The target is a bacterial 2-iminobutanoate/2-iminopropanoate deaminase.

Target sequence: MKKVLIEQEPIGHYTPGMISNGNLYISGQTSVDPATGKPAIGGIHAETFMALQKMEVVLQASGLTKEAVVMCRVYITSADLWADVNEAYAQFFGSHKPARAIIPIKELSHGCLIELEAIAELKG

Starting binder: MKKRRLRKIIYFKKNESGKYIFDKSIEVPVEVSSKKELKKVFEKYKKEAEKKGELANGLFPLKELN

Folding the sequences together gives this model.
């Protein structure tokens, strides 16, 4: 079992990533902008890209790219956001299509509209 | 104490329907000693983006620089 650390220090009781049995488990990434402490501005598309880009930082710290993602679980604060989230998500991943769930929930911290977690596969 | 870090800024542009869509990202070295100084650096990038009709998000750190 190996901890994956990044320059952005966690503000809670979690590790940004955990490697176990050939898999990288990526902790939930909200849309909070580290420079402001508030959600990325520009609506749900911007918030989705912020969360995905923060996930990518953990992948890169592990020597992986977005193509290594096998499962992505996406939590949104309203089912009405689904189409816009899907569009931003598709722009980020391109031709790579991880296993996925998009699940409406009540609210997230800091007024975020989205949080996501992921599992990636190490090769070798 | 000042720390020099490579940071990412992501930019968004309005499309024809008025939605902000991802445009580009840049990676820049930033050397600051406090969150207050970081906010000032971010406001500079935000204001420059606004002049071009864009939104700037994120100065999240990628790695520490020597």
């Amino acid at each position: 079992m190996k901890k994956v650390l990044i320059e952005q220090e966690p503000i809670g009781h979690y590790t940004p990533g955990m490697i176990s049995n050939g898999n990288l488990y990526i902790s939930g990434q909200t849309s909070v902008d580290p420079a402001t402490g508030k959600p990325a501005i520009g609506g749900i598309h911007a918030e989705t890209f912020m969360a995905l880009q923060k996930m990518e930082v953990v992948l890169q710290a592990s020597g992986l790219t977005k193509e290594a993602v096998v499962m992505c679980r996406v939590y949104i604060t309203s089912a009405d956001l689904w189409a816009d989230v899907n569009e931003a998500y598709a722009q980020f991943f391109g031709s790579h299509k991880p296993a996925r769930a998009i699940i409406p929930i009540k609210e997230l911290s800091h007024g975020c509209l989205i949080e996501l977690e992921a599992i990636a596969e190490l090769k070798g | 104490m000042k720390k020099r870090r490579l940071r990412k800024i992501i930019y968004f542009k309005k499309n024809e329907s008025g939605k902000y869509i991802f445009d580009k990202s840049i990676e820049v070295p930033v050397e600051v000693s406090s969150k207050k100084e970081l906010k000032k650096v971010f406001e500079k990038y935000k204001k420059e983006a606004e002049k071009k009709g864009e939104l700037a998000n994120g100065l999240f750190p990628l790695k520490e620089l020597n």

All structures and binding outcomes here are predictions from modelled complexes, not measurements.

## R5K and L62K

Would the swaps R5K and L62K change how the starting binder binds? Yes, predicted binding is far weaker. Binder R5, on strand 1, forms a salt bridge with target E7, while L62, on strand 4, grazes target E7 and V57. The mutant has no reliable pose, so its contacts cannot explain the loss. The starting design remains the running best.

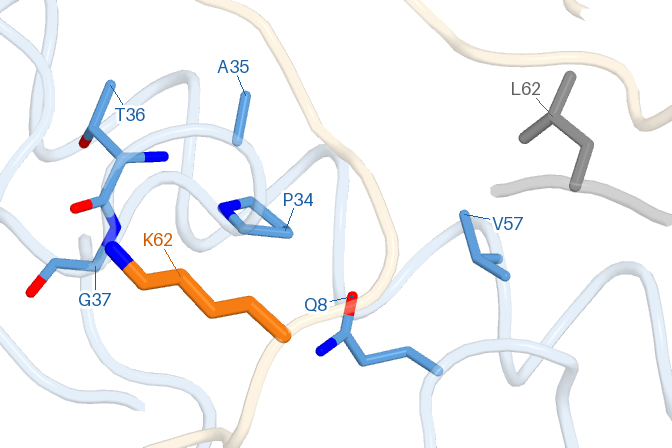
L62K, laid onto the earlier pose near target P34 and V57, with the old side chain gray, the new one orange and target residues blue. Throughout, dashed lines are the polar contacts of just the one model drawn; the text goes by what most predictions agree on, which may be fewer bonds.

## N57Q

Is N57Q a gain-of-affinity swap? Yes, predicted affinity improves. On strand 3, either amide packs against target loop residues A40 and I41 and hydrogen-bonds to I41's backbone. Glutamine's extra length may make that bond more comfortable. Binder R7 also gains a salt bridge with target E7, though a few contacts elsewhere lapse. This mutant becomes the running best.

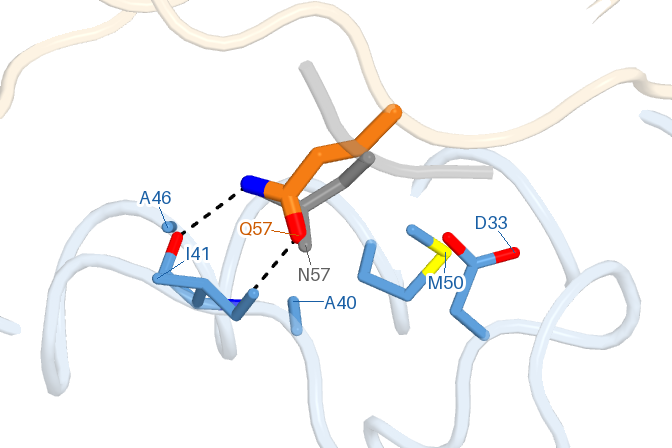
N57Q beside target A40 and I41.

## F22Y

Following F22Y, how does the binder compare with the running best? It is predicted to bind comparably. Either ring on strand 2 lies against target F49 and Q91, while the backbone hydrogen-bonds to target H45 and Q91. The added hydroxyl finds no partner, and F22 stays.

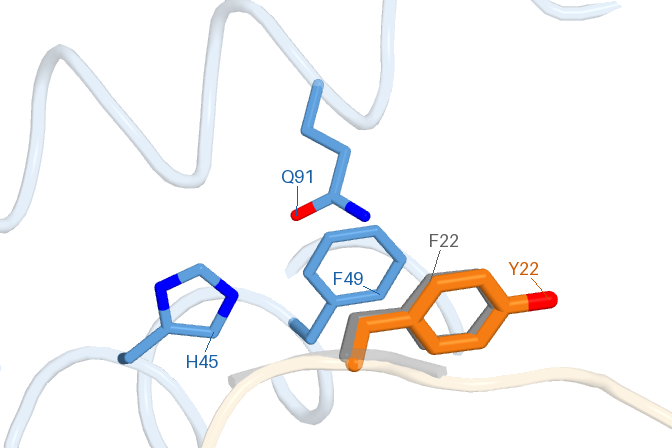
F22Y with target H45, F49 and Q91.

## F12Y and F22K

If only improvements are worth keeping, does F12Y with F22K qualify? It doesn't; predicted binding goes down. On strand 1, Y12 covers target H45, A46 and F49 as phenylalanine does. K22 keeps its packing but loses the backbone bond to target Q91, and the links from binder R5 to target E7 and binder G58 to target D33 disappear. Either swap could be responsible, since both bring polar groups toward target F49.

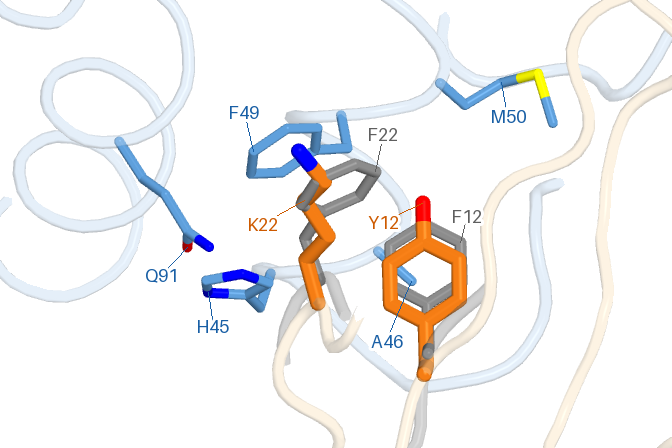
F22K and F12Y around target H45, F49 and Q91.

## L55H

Does L55H reduce affinity for the target? Yes, the modelled affinity falls. Both side chains reach from strand 3 to target I41, but a flat, polar histidine probably suits that aliphatic partner less well than leucine.

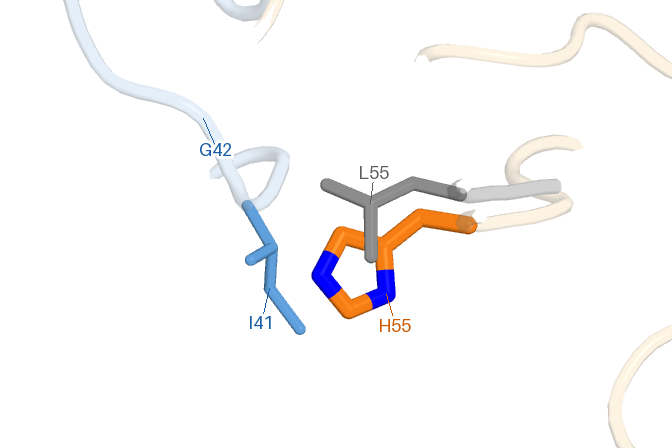
L55H beside target I41 and G42.

## K8F and Y20F

Would K8F with Y20F bind any differently from the running best? Yes, far more weakly in the prediction, with no dependable pose. Binder K8, on strand 1, hydrogen-bonds to target Q53 and pairs with E56, and phenylalanine can do neither. That is a plausible cause, though Y20, which rests on target G42 from strand 2, loses its hydroxyl too.

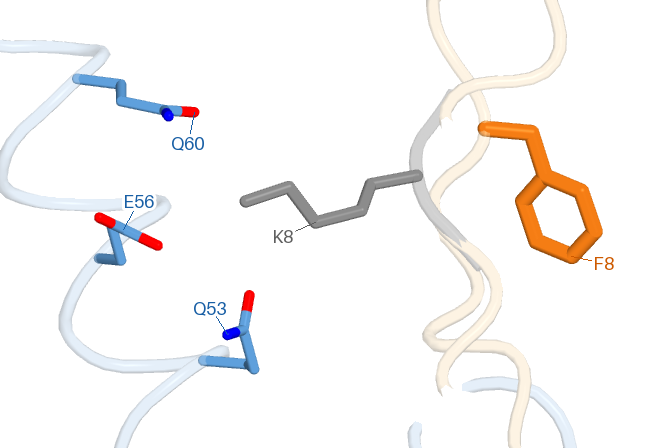
K8F, laid onto the earlier pose, near target Q53 and E56.

## I10M and P61F

Do I10M and P61F bring a gain in affinity? Yes, computed affinity rises. In the running best, strand 1's I10 touches only target Q53, whereas the longer, flexible methionine also reaches the hydrophobic helix residues F49 and M50. On strand 4, F61 meets target E7 as proline does. The wider packing may explain the gain, but neither swap is tested alone. Both enter the running best.

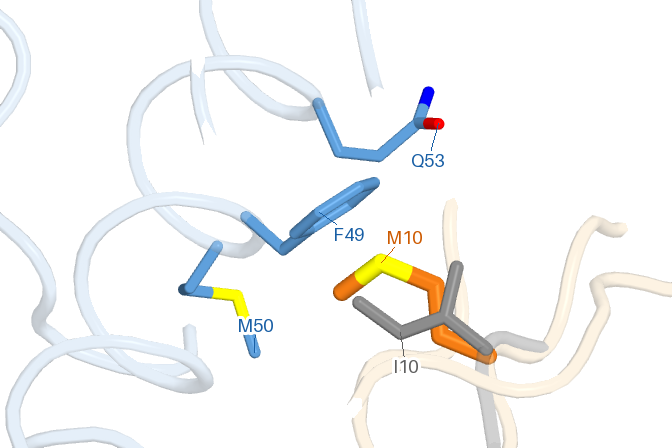
I10M against target F49, M50 and Q53.

## R7K and F12Y

After R7K and F12Y, how does binding compare? It is predicted to be far worse. On strand 1, K7 retains the salt bridge with target E7, and Y12 still lies on target A46 and F49, so the contacts leave the drop unexplained. F12Y also appears in an earlier weakened mutant, hinting that a hydroxyl is unwelcome there.

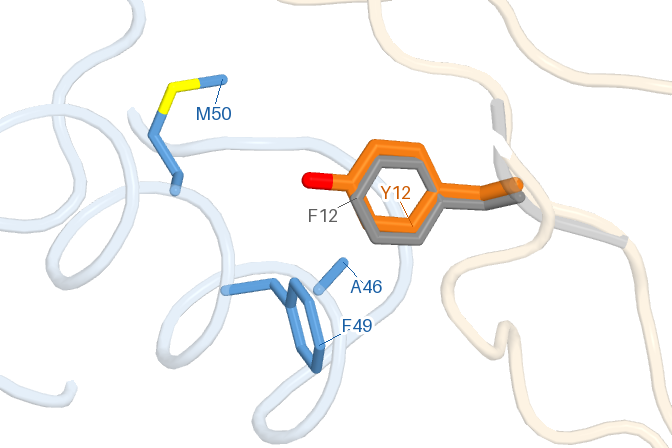
F12Y near target A46, F49 and M50.

## F42I

Does F42I earn a place as an improvement? It doesn't; predicted binding is flat. From the binder's helix, either side chain touches target A35, a small partner that seems not to need a ring. The running best keeps F42.

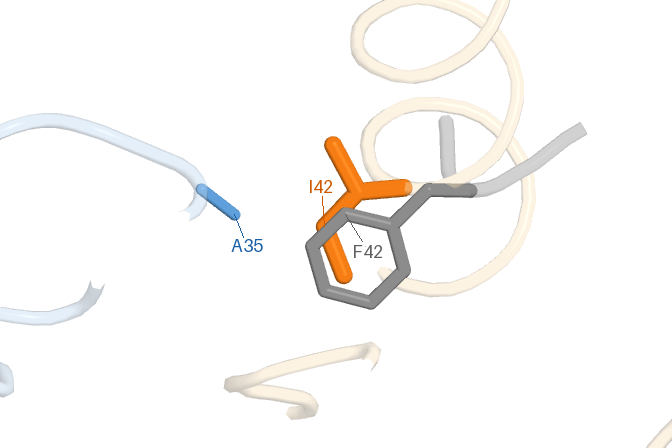
F42I next to target A35.

## F42I and L55I

Does pairing F42I with L55I lower affinity? No, predicted affinity rises. Binder I42 only brushes target A35, and I55 takes over leucine's contact with target I41. Binder F22 gains packing on target Q91, and Q57 on target M50. Since F42I alone is neutral, L55I is the likelier contributor, perhaps because beta-branched residues favor strands. The running best adopts both.

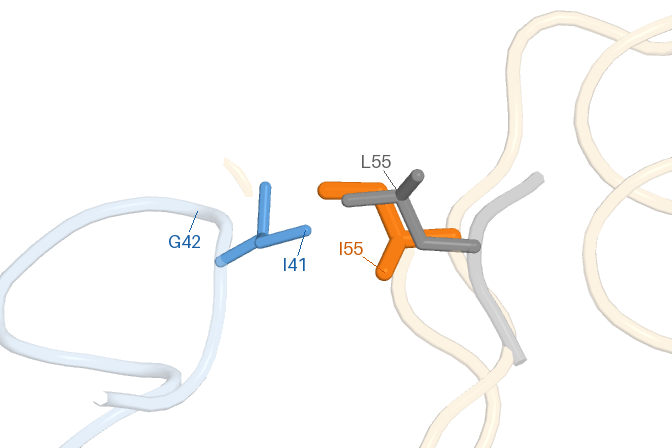
L55I beside target I41 and G42.

## K8N and Q57Y

Would K8N and Q57Y alter binding? Yes, the mutant is predicted to bind far more weakly, and its pose is uncertain. Asparagine lacks the charge binder K8 offers target E56. Tyrosine may be too bulky where binder Q57 sits among target A40, I41 and M50. The two effects cannot be separated.

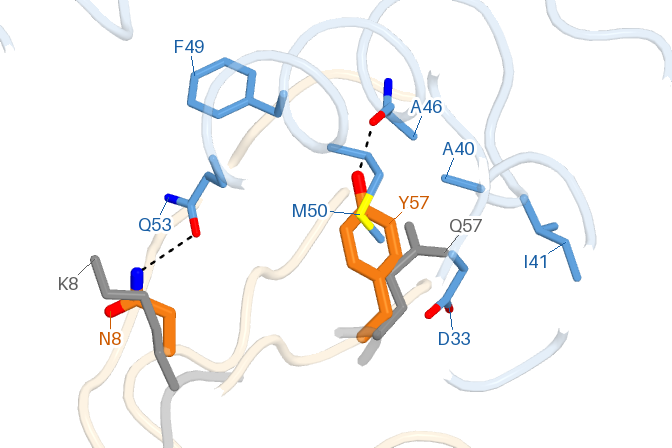
Q57Y and K8N among target A40, I41, M50 and Q53.

## I42V and F60M

Is I42V with F60M a gain in affinity? No, predicted affinity is essentially unchanged. Binder V42 rests on target A35. On strand 4, M60 loses phenylalanine's contact with target M50 but still covers P34, Q53, K54 and V57, so another large hydrophobe appears adequate. Neither swap is carried forward.

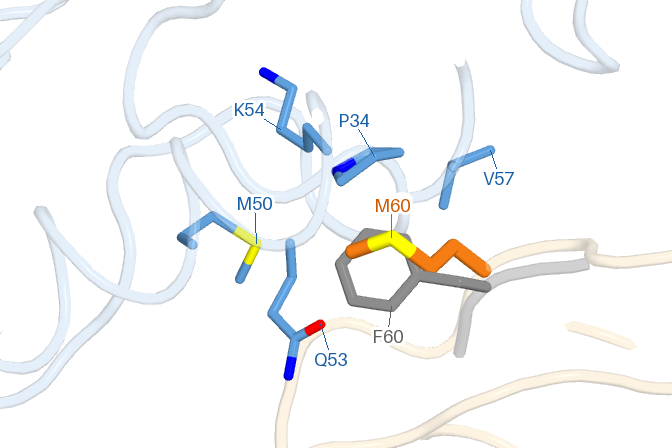
F60M among target P34, M50, Q53, K54 and V57.

## R7K and F60E

Following R7K and F60E, how does the binder fare? Its predicted binding is far worse. Binder K7 now has no lasting target contact, and E60 keeps only target P34 from phenylalanine's broad patch. Binder Q57 also leaves target M50. A carboxylate probably fits this largely nonpolar surface poorly, although R7K occurs in another large loss and may share responsibility.

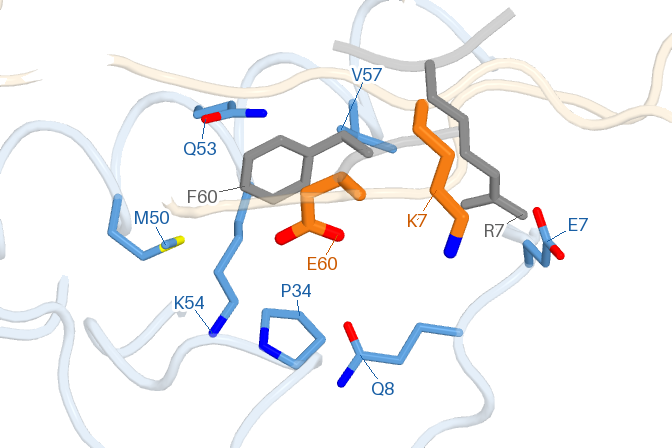
F60E and R7K with target E7, P34, M50 and V57.

## I21L and I55L

Does I21L with I55L qualify as an advance? It doesn't; modelled binding declines. L21, on strand 2, still meets target H45, and L55 still meets target I41. However, binder F22 loses its hold on target Q91, and Q57 parts from target M50. This undoes the packing that arrives with L55I, supporting isoleucine at 55 without ruling out a cost from I21L.

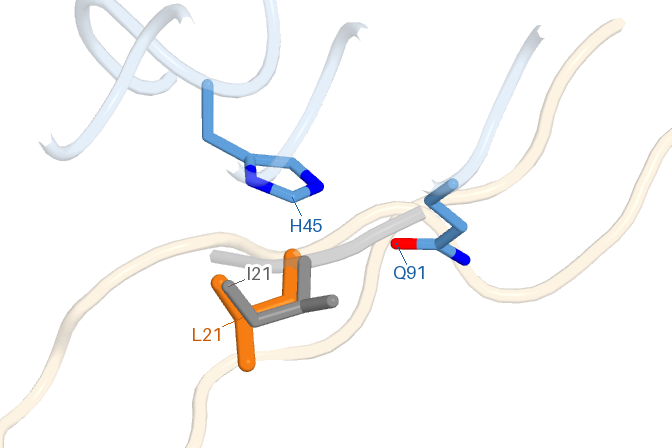
I21L near target H45 and Q91.

## I55H and L62Y

Do I55H and L62Y reduce affinity? Yes, sharply, according to the prediction. Binder H55 stays on target I41, while position 62 trades a glancing contact with target Q60 for one with E7. Binder E27 and L59 gain contacts, but K19's salt bridge with target D84 and some packing by binder K8 and F22 vanish. Histidine at 55 is unfavorable alone, so it probably contributes here.

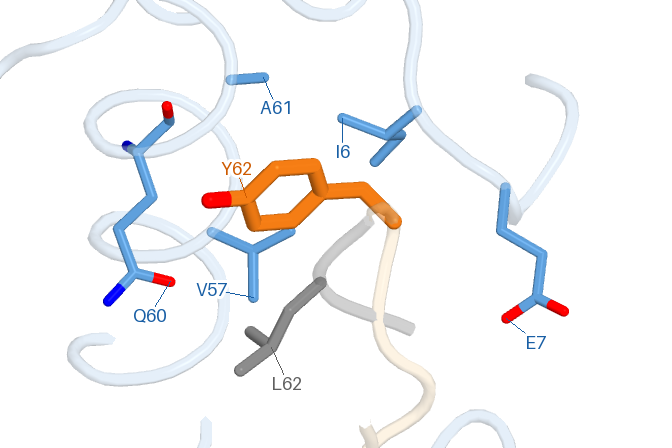
L62Y near target E7 and Q60, with the old binder laid onto the new pose.

## Q57M

Would Q57M bind differently from the running best? Yes, more weakly in the model. Methionine packs against target A40, A46 and M50 but cannot donate glutamine's hydrogen bond to the backbone of I41. Binder G58's bond to target D33 goes too, along with some packing by M10 and F60. A new salt bridge from binder K46 to target D33 apparently cannot compensate.

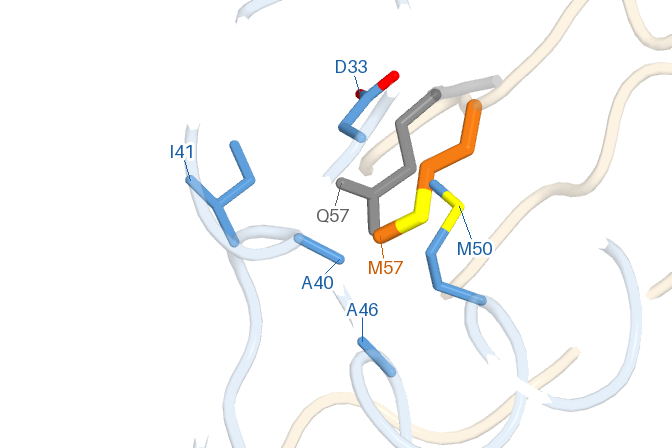
Q57M among target A40, I41, A46 and M50.

## R7V and L62P

Are R7V and L62P a gain-of-affinity pair? No, they reduce predicted affinity. Binder V7 gives up the salt bridge with target E7, while P62 settles against target Q60 and A61. The pose shifts, making some new contacts but pulling binder M10 off target F49 and M50 and breaking binder F22's backbone bond to target H45. The lost charge or proline's rigidity could be the cause.

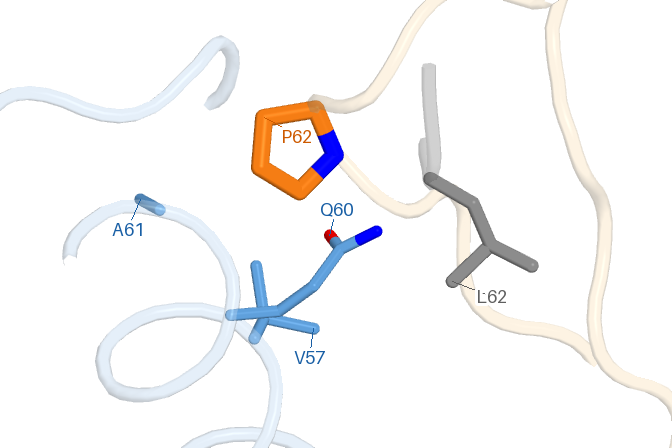
L62P by target V57, Q60 and A61.

## F22H and Q57K

With F22H and Q57K, how does binding compare? It is computed to be far worse. Binder H22 keeps its backbone bonds and contact with target F49, exchanging packing on Q91 for a hydrogen bond. K57 still bonds to target I41's backbone, but binder M10 leaves target M50 and G58 releases target D33. Extra polarity beside hydrophobic residues may be costly, though the contacts hardly explain so large a drop.

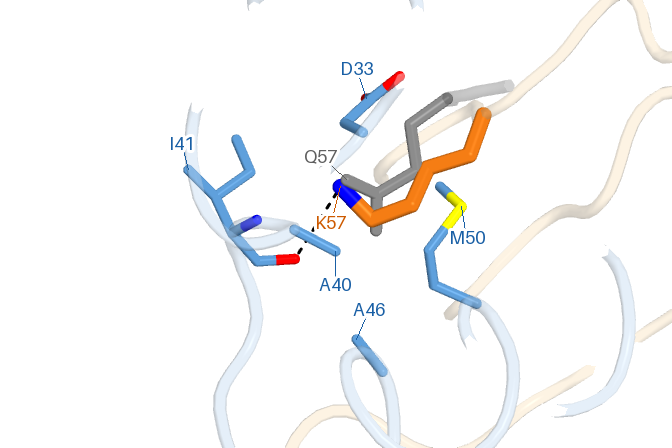
Q57K among target D33, A40, I41 and M50.

## I21V and F61Y

Is I21V with F61Y worth keeping as an improvement? It isn't; predicted binding stays level. Binder V21 still touches target H45, and Y61 still lies on target E7. Both conservative swaps seem tolerated, and the running best stands.

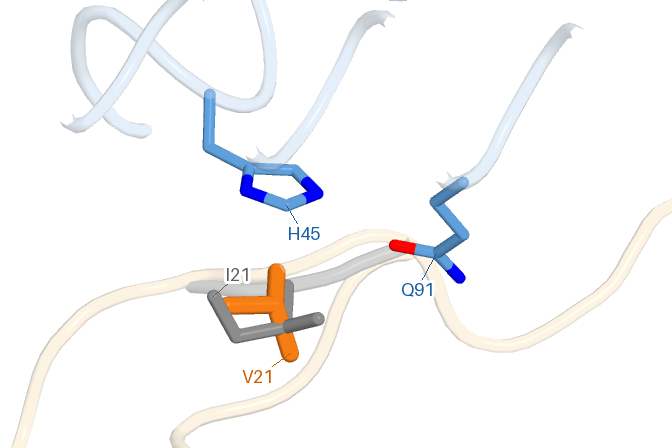
I21V near target H45 and Q91.

## What the target wants

The overall best carries I10M, F42I, L55I, N57Q and P61F. It has a confidently modelled interface and is predicted to bind far better than the starting design.

Final binder: MKKRRLRKIMYFKKNESGKYIFDKSIEVPVEVSSKKELKKVIEKYKKEAEKKGEIAQGLFFLKELN

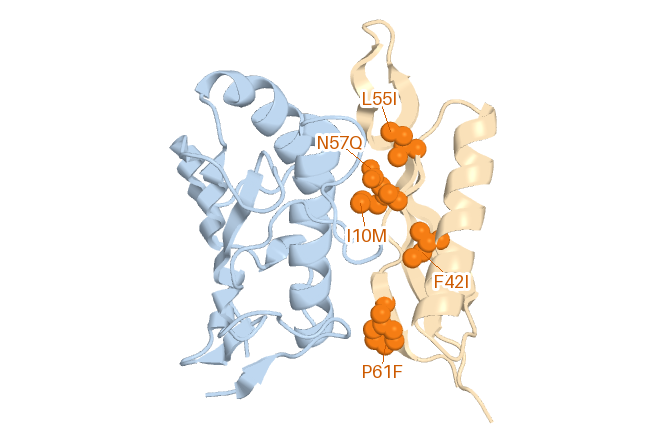
The final complex, with the target pale blue, the binder pale orange and changed side chains as orange spheres.

The predictions favor large nonpolar side chains at binder positions 10, 12, 22 and 60, covering the target's helical surface around A46, F49, M50 and V57. Against the target's A40 and I41 loop, they favor isoleucine at 55 and glutamine at 57, which combines packing with a hydrogen bond to the backbone. Charge pairs complete the interface: binder R5 and R7 with target E7, K8 with E56, and K19 with D84.

Binder position 42 accepts several hydrophobes, and tyrosine at 22 or 61, valine at 21 and methionine at 60 appear tolerated. The clearest swaps to avoid are histidine at 55 and methionine at 57. Evidence from paired swaps also cautions against replacing R5, R7, K8 or L62, and against tyrosine at 12, lysine or histidine at 22, lysine or tyrosine at 57, and glutamate at 60.